# Substitutions in a minibinder against an MmcB family DNA repair protein

Target, an MmcB family DNA repair protein from Alphaproteobacteria: MAVRPEITLRVTRGVTRLFTELDWSHVTEMPLRSGRRVDVMALDPAGEIIVVEVKSDMADYLADRKWHEYLDFCDRFFFAVAPDFPRDQLPDDPKCGLILADQYEAVIFREAETDKLNAARRKSLTLKLARTAARRLTALLEVPPGQPPA

Starting design, a helical minibinder of 89 residues: SIRLTLREAVAIEKLSDVLVEKLFGGRLGPSERREARHLLVKILSSDTPEEIERNLRKLGARFPGISREQMAEVRRKARAVLEALRRRQ

The predicted pose of the binder on its target:
Amino acid sequence: MAVRPEITLRVTRGVTRLFTELDWSHVTEMPLRSGRRVDVMALDPAGEIIVVEVKSDMADYLADRKWHEYLDFCDRFFFAVAPDFPRDQLPDDPKCGLILADQYEAVIFREAETDKLNAARRKSLTLKLARTAARRLTALLEVPPGQPPA
Amino acid sequence: SIRLTLREAVAIEKLSDVLVEKLFGGRLGPSERREARHLLVKILSSDTPEEIERNLRKLGARFPGISREQMAEVRRKARAVLEALRRRQ
Repeated sequence: MAVRPEITLRVTRGVTRLFTELDWSHVTEMPLRSGRRVDVMALDPAGEIIVVEVKSDMADYLADRKWHEYLDFCDRFFFAVAPDFPRDQLPDDPKCGLILADQYEAVIFREAETDKLNAARRKSLTLKLARTAARRLTALLEVPPGQPPA
Repeated sequence: SIRLTLREAVAIEKLSDVLVEKLFGGRLGPSERREARHLLVKILSSDTPEEIERNLRKLGARFPGISREQMAEVRRKARAVLEALRRRQ
């Protein structure tokens, strides 16, 4: 029936596998204070914040808001898409990187120019990333007494 | 634009890394290395010979120390990649 959730899961899996190889620690489905949620937020070893937005098809891309708004939340921004996505329809802007992915692997096909966050914004986002990851880890590890693991 | 499989995109990216090493060795800082790789990926993923030449000019303008012989090698590789991609159509 609908193939968009499967494509999104496959592309996201490839991105997270790439980021693991790069030592870019990451969280999927990262909530932001503006009520926004990004598909992947990562922190590289130097402390740069990377945001990835996964697009499953053109309809998904066209339904999204202006992509440059994501630049407020990261030092580098990428779209991630499957190889058969019509990538020439994506923004042709140095600040818009491109990752091609399937469920097994990914490649940074177009690098994103760094647009550095100011120090206060970087500190706030790094803290939010750390707290989100820590809360999820705690929830995963804590099973109430007498209840089987889910 | 010519559609690429993921395997082809990975191959182009790996070839770009090889060419960065051949052209510059370890002489580039991290930001410059990313920029060089980006330009080489654009060259190697060009859809037409005219795009290859246009993107080669961008590479030469950004990195003017690249020799004519080195540019000719990059051109030869880019044309070979384009021909291989066209044949598999």

The site centres on target strands carrying L100 to D102 and E105 to R110, which include the hydrophobic side chains L100, V107 and F109. Around them lie the target segments P83 to D88, D92 to P94 and E111 to T114, all rich in charged residues. The binder faces this surface mainly with its N-terminal loop and first two helices.

All structures, and all gains, losses and neutral effects, are computational estimates rather than measurements. Each mutant is built on and compared with the reference, meaning the best design up to that point. Residues belong to the binder unless identified as the target's.

## 1. R3N

R3, in the N-terminal loop, only grazes target D84. With asparagine in its place the mutant ranks about the same, and the starting design remains the reference. N3 makes no lasting contact, which suggests that the arginine contributes little here.

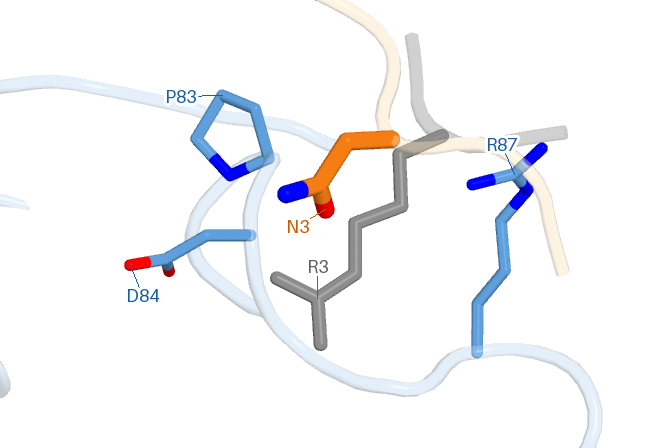
R3N near target P83, D84 and R87, with the old side chain in gray, the new one in orange and target residues in blue. Dashes in these pictures mark polar contacts in a single prediction; some don't hold up in repeat predictions, and the text doesn't count them.

## 2. A9F

A9 in helix 1 rests its methyl group against target F109. Phenylalanine at this position lowers predicted affinity and is not kept. The mutant cannot be placed on the target with confidence, so its contacts are unknown. One plausible reason is that the helix lies too close to target F109 to admit a second ring.

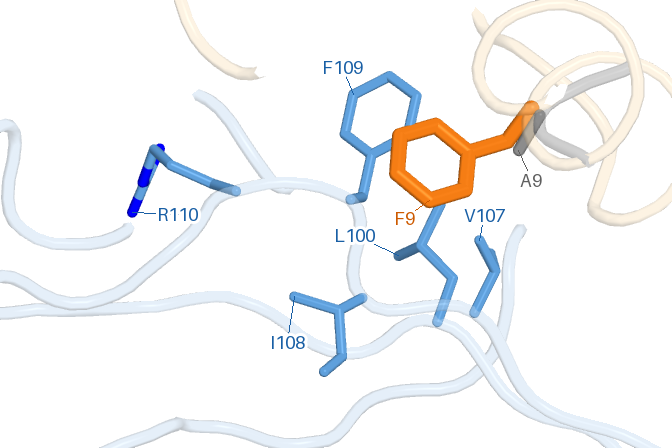
A9F laid onto the reference pose, with target L100 and V107 to R110.

## 3. R34G

R34 in helix 2 lies against target E111 and near the like charge of target R76. Replacing it with glycine is expected to hurt, so the arginine stays. No reliable binding geometry emerges for the mutant. Both the loss of the side chain and the poor helix propensity of glycine could outweigh any relief from charge repulsion.

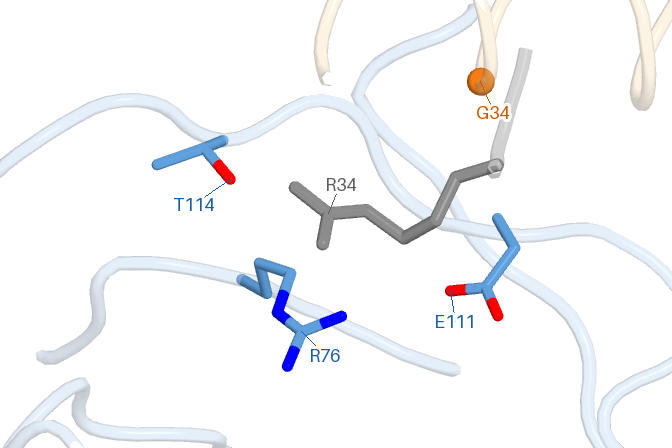
R34G with target R76, E111 and T114.

## 4. K42N

K42 in helix 2 has no persistent contact with the target. The asparagine mutant ranks far better and becomes the reference.

N42 forms hydrogen bonds with target D92 and R110. An amide can both donate and accept hydrogen bonds, which probably suits this acidic and basic pair better than a lysine that the arginine would repel. Elsewhere, S1 gains a hydrogen bond to target D88, R34 comes to rest on target R76, and E35 now lies near the like charge of target E113.

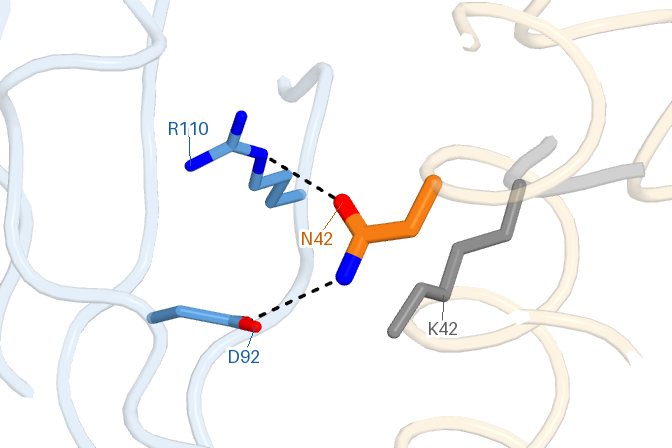
K42N with target D92 and R110.

## 5. I2Q

I2, in the N-terminal loop, hydrogen-bonds to target R87 through its backbone. The glutamine mutant ranks lower and is set aside. Q2 keeps that bond, but R3 loses contact with target P86, and L6 with target A101 and D102. The isoleucine may therefore help indirectly, by positioning the loop and the start of helix 1.

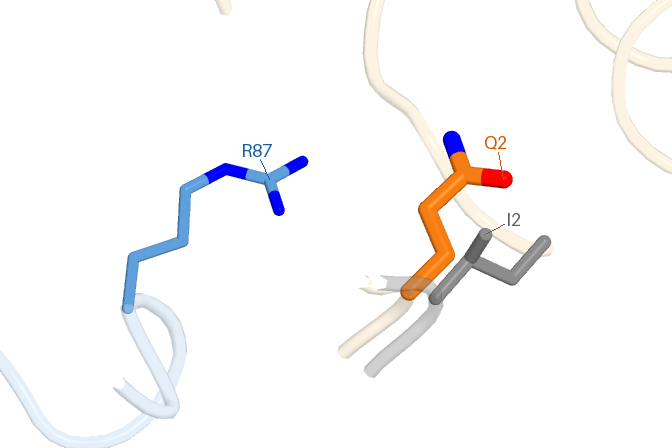
I2Q beside target R87.

## 6. I12Y

I12 in helix 1 sits against target F109. With tyrosine here, predicted affinity is much lower, and the reference is unchanged. Y12 still touches target F109, but S45 in helix 2 loses its backbone hydrogen bond to target R87. The larger ring may disturb how the two helices sit on the target.

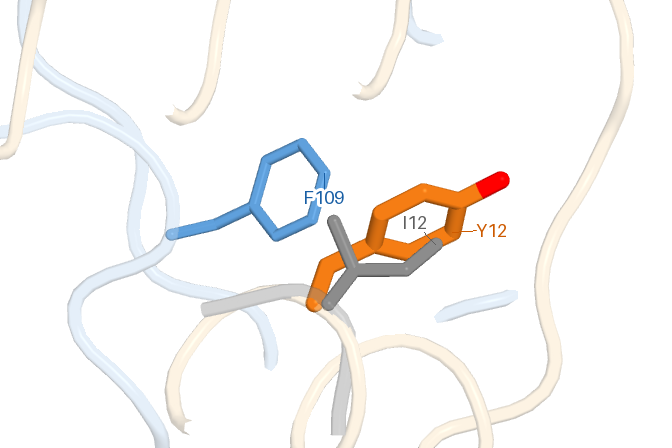
I12Y beside target F109.

## 7. R3P and V10K

This mutant pairs a proline in the N-terminal loop with a lysine in helix 1. In the current reference, R3 touches target D84 and P86 and hydrogen-bonds to the backbone of the former, while V10 contacts target V107. The pair ranks higher, and both substitutions are carried forward.

K10 keeps the contact with target V107 and adds a salt bridge to target E105, as a lysine can with its long nonpolar stem and charged tip. P3 touches target D84, S1 gains hydrogen bonds to target R87 and D88, and R37 settles against target E111. The salt bridge and a stiffer loop could each contribute, but neither substitution is tested alone.

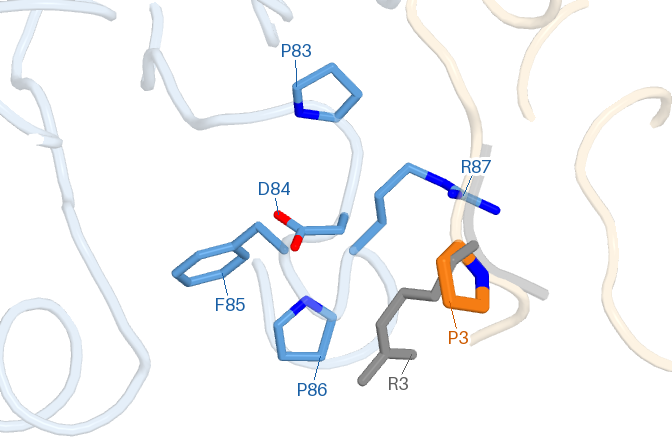
R3P with target residues P83 to R87.

## 8. L6F and I12E

Both substitutions fall in helix 1, where L6 nestles among target P83, L100, D102 and E105, and I12 meets target F109. Together they are expected to hurt, and neither is kept.

F6 retains target P83 and E105 but trades target L100 and D102 for A106 and V107. E12 hardly reaches target F109, while V41 gains contact with target R110. A displaced ring at position 6, a charge at a nonpolar contact at position 12, or both could be responsible.

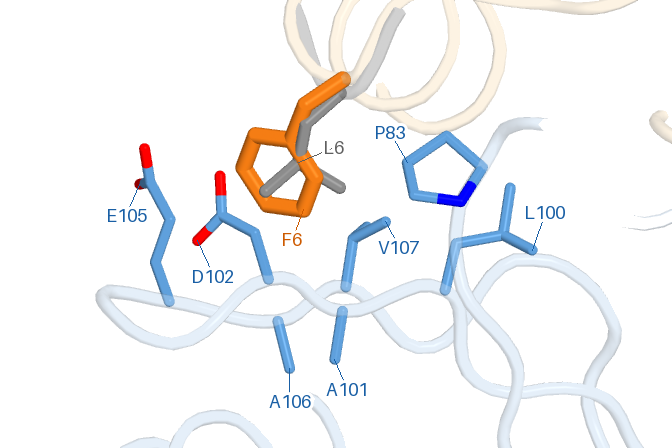
L6F with target P83, L100 to D102 and E105 to V107.

## 9. E35V

E35 in helix 2 lies against target E113, bringing two negative charges together. Valine gives higher predicted affinity and joins the reference.

V35 contacts target P94 as well as E113. The likely benefit is the removal of repulsion combined with a compact nonpolar contact on the proline ring. Nearby, S31 gains a hydrogen bond to the backbone of target T114, and R34 reaches target A112. These gains apparently outweigh the loss of the R37 salt bridge to target E111 and the P3 contact with target D84.

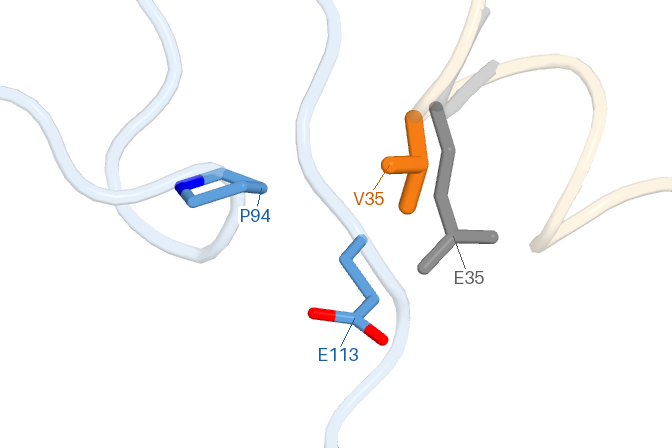
E35V with target P94 and E113.

## 10. L6E and V35A

L6, which contacts target P83, L100, A101, D102 and E105, becomes glutamate, and V35, which contacts target P94 and E113, becomes alanine. The mutant ranks far worse and is discarded.

Its modelled placement is too uncertain for contacts to be assigned. A carboxylate would probably be unfavorable in a partly hydrophobic patch bordered by two acidic residues, and alanine may be too short to reach target P94. The two effects cannot be separated.

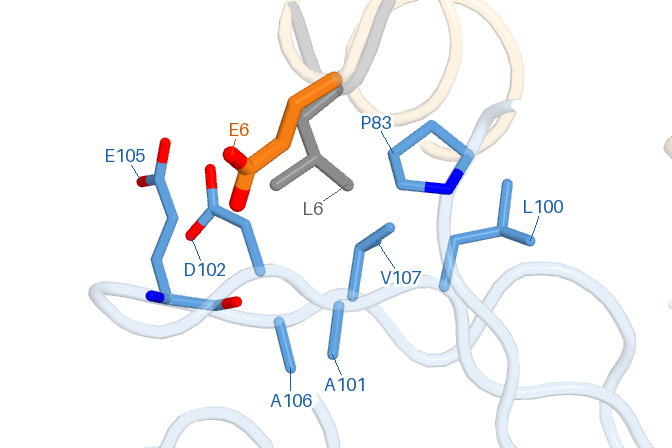
L6E laid onto the reference pose, with target P83, L100 to D102 and E105 to V107.

## 11. V41K

V41 in helix 2 presses against target F109. Lysine here is expected to hurt greatly, so the valine is retained. K41 still touches the ring, but E13 loses target V107, S31 loses its hydrogen bond to target T114, and R34 is no longer near the charge of target R76. Changes in both helices suggest that the binder shifts to accommodate a charge within its hydrophobic contact.

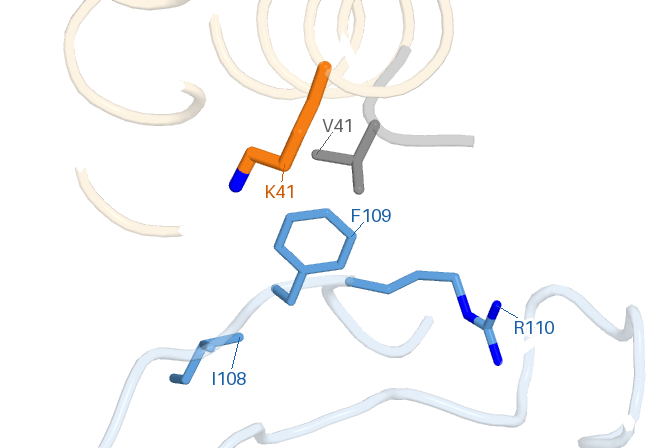
V41K with target I108, F109 and R110.

## 12. K58R

K58 in helix 3 forms a salt bridge with target D92. Arginine leaves predicted affinity essentially unchanged, and the reference keeps lysine. R58 makes the same bridge, while D47 comes near the like charge of target D88. Either positive side chain appears adequate.

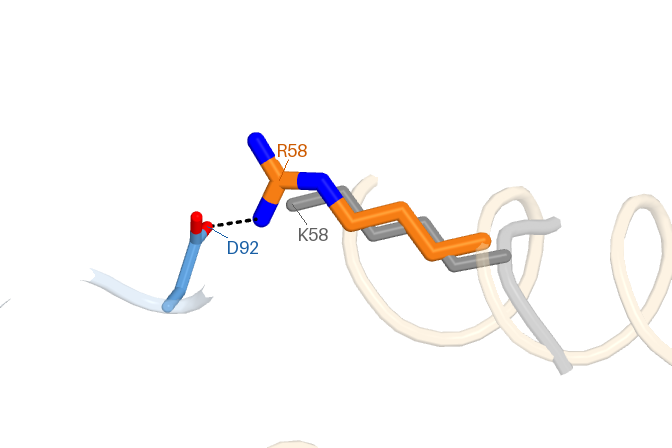
K58R beside target D92.

## 13. L6Y and V41I

Two side chains are enlarged: L6, in the patch around target L100, and V41, next to target F109. This combination ranks far lower and is not adopted.

Y6 leaves target P83 and L100 to D102, lying along target E105 to V107 and hydrogen-bonding to the backbone of target A106. I41 touches target F109 and R110, and S31 loses its bond to target T114. The shift resembles that of F6 and suggests that aromatic rings fit the leucine's patch poorly, although V41I may share the cost.

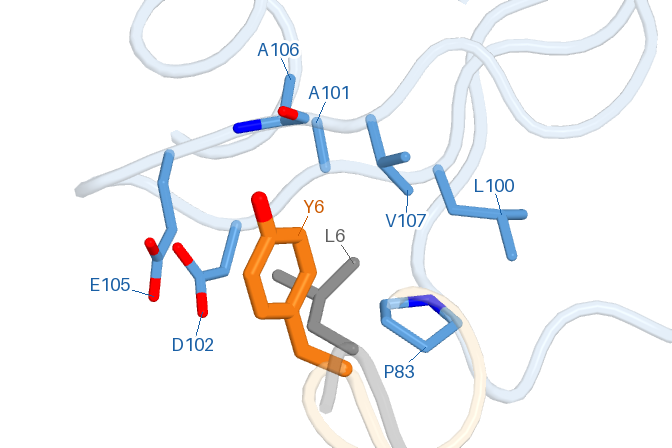
L6Y with target P83, L100 to D102 and E105 to V107.

## 14. S1V

The N-terminal S1 touches target R87 and D88 and hydrogen-bonds to both. The valine mutant ranks about level with the reference, which stays as it is. V1 loses the hydrogen bonds but lies against target P86, R87 and D88. The added contact may compensate, or the bonds may be worth little at a flexible chain end.

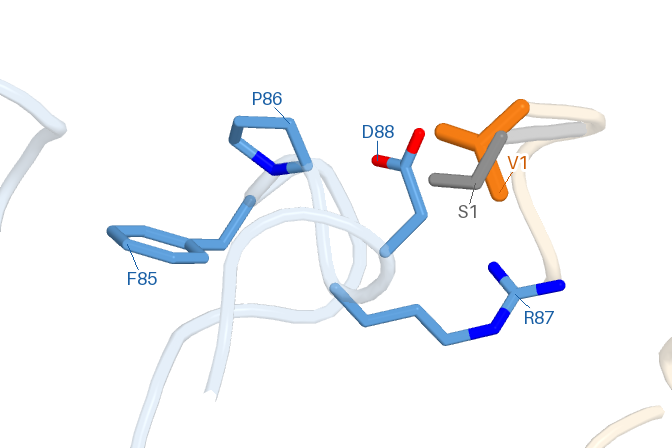
S1V with target residues F85 to D88.

## 15. L4S and N42E

L4, a loop residue touching target R87 and F109, becomes serine, and N42, which in this reference hydrogen-bonds to target R110, becomes glutamate. Predicted affinity is far lower, and both substitutions are dropped.

S4 merely brushes target P83 and R87, and E42 finds no stable partner, even though its charge complements target R110. S1 loses much of its hold on target R87 and D88. New contacts from P3, K10 and R37 to target F109, E105 and the I108 backbone, respectively, do not make up the difference. The missing leucine bulk and repulsion between E42 and target D92 are both possible causes.

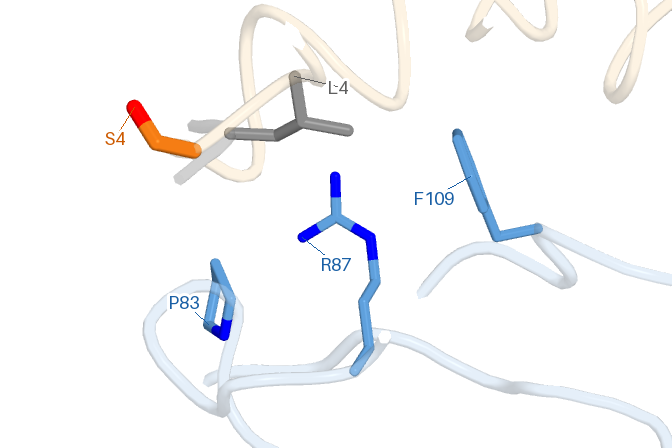
L4S with target P83, R87 and F109.

## 16. L4Y and S31L

Tyrosine replaces L4, next to target R87 and F109, and leucine replaces S31, which hydrogen-bonds from helix 2 to the backbone of target T114. The mutant ranks much worse, leaving the reference in place.

Y4 keeps both of the leucine's partners and adds a hydrogen bond to target R87 and a main-chain bond with target P83. Other gains include a salt bridge from D47 to target R87. However, L31 scarcely touches target T114, R34 loses target A112, and V35 loses target P94. Loosening along helix 2 may outweigh the gains, but neither substitution can be blamed individually.

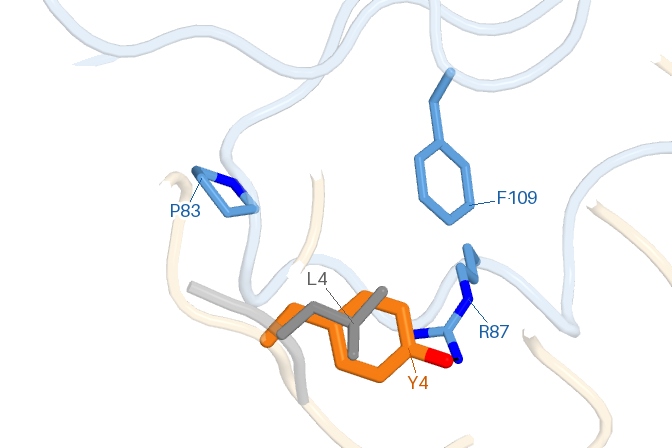
L4Y with target P83, R87 and F109.

## 17. L6V and H38Y

L6, in the patch around target L100, is shortened to valine, and H38 in helix 2 becomes tyrosine. The histidine touches target P94 and R110 and hydrogen-bonds to the backbone of target E111. The pair is expected to hurt severely and is not carried forward.

V6 contacts target A101, D102, E105 and A106 but no longer reaches P83 or L100. Y38 exchanges the bond to target E111 for bonds to target D92 and the D93 backbone, while S31 and R34 lose target T114 and A112, respectively. An underfilled patch at position 6 and a weaker grip on the target's E111 to T114 loop could both contribute.

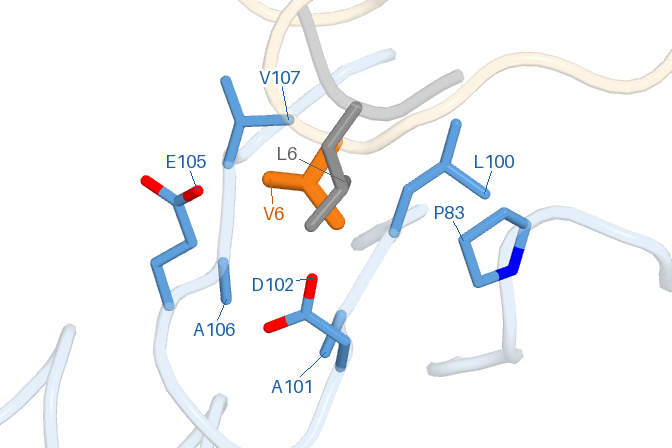
L6V with target P83, L100 to D102 and E105 to V107.

## 18. V35Y

V35 touches target P94 and E113. With tyrosine the mutant ranks lower, so valine remains. Y35 keeps target P94 but loses E113, while K10 gains close contact with target E105. Taken with the glutamate comparison, this suggests that a compact nonpolar side chain suits the position better than an acidic or bulky one.

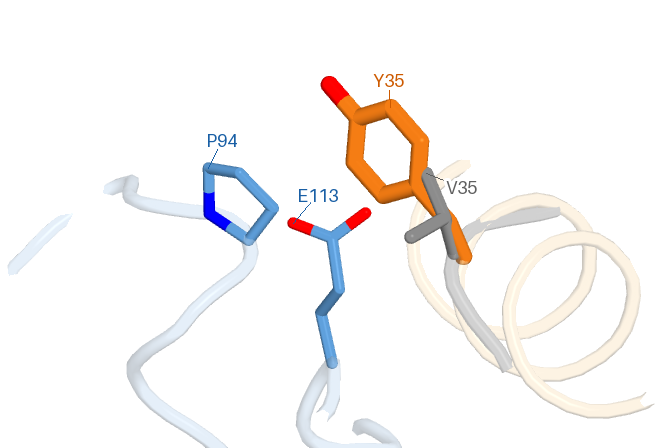
V35Y with target P94 and E113.

## The best design and what the target favors

Mutant 9 is the best design overall. It carries R3P, V10K, E35V and K42N, ranks far better than the starting design, and has a confidently predicted interface.

Final sequence: SIPLTLREAKAIEKLSDVLVEKLFGGRLGPSERRVARHLLVNILSSDTPEEIERNLRKLGARFPGISREQMAEVRRKARAVLEALRRRQ

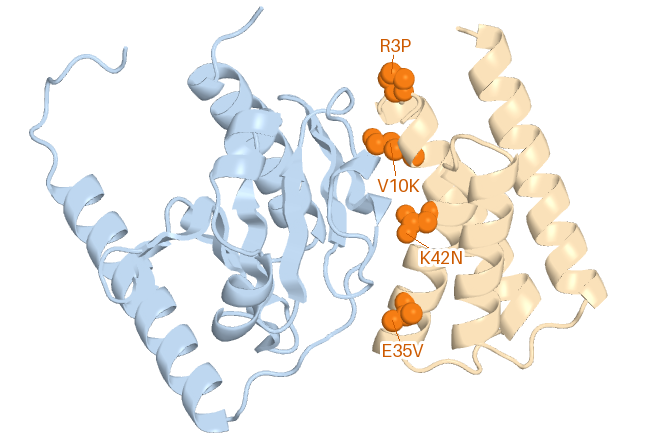
The whole final complex, with the target in pale blue, the binder in pale orange and side chains that differ from the start as orange spheres.

The predictions favor a closely fitted aliphatic centre. L4, A9, I12 and V41 surround target F109, and L6 spans the patch formed by target P83, L100 to D102 and E105. Aromatic rings at positions 9 and 12 and lysine at 41 each lower predicted affinity. Every mutant that replaces L4 or L6 also ranks worse, although each carries a second substitution.

Around this centre, the predictions favor side chains matched to the local charges. The clearest cases are a neutral amide at position 42, beside target R110, and a small hydrophobic residue at 35, against target P94 and E113. Positive residues at 10 and 58 pair with target E105 and D92, while S31, R34 and H38 hold the target's E111 to T114 loop through hydrogen bonds. Arginine is preferred to glycine at 34 and isoleucine to glutamine at 2, whereas positions 1 and 3 tolerate the changes tried.

On these predictions, a binder should avoid extra bulk or charge around target F109, an acidic side chain facing target E113, and substitutions that add contacts in one place while loosening helix 2 in another.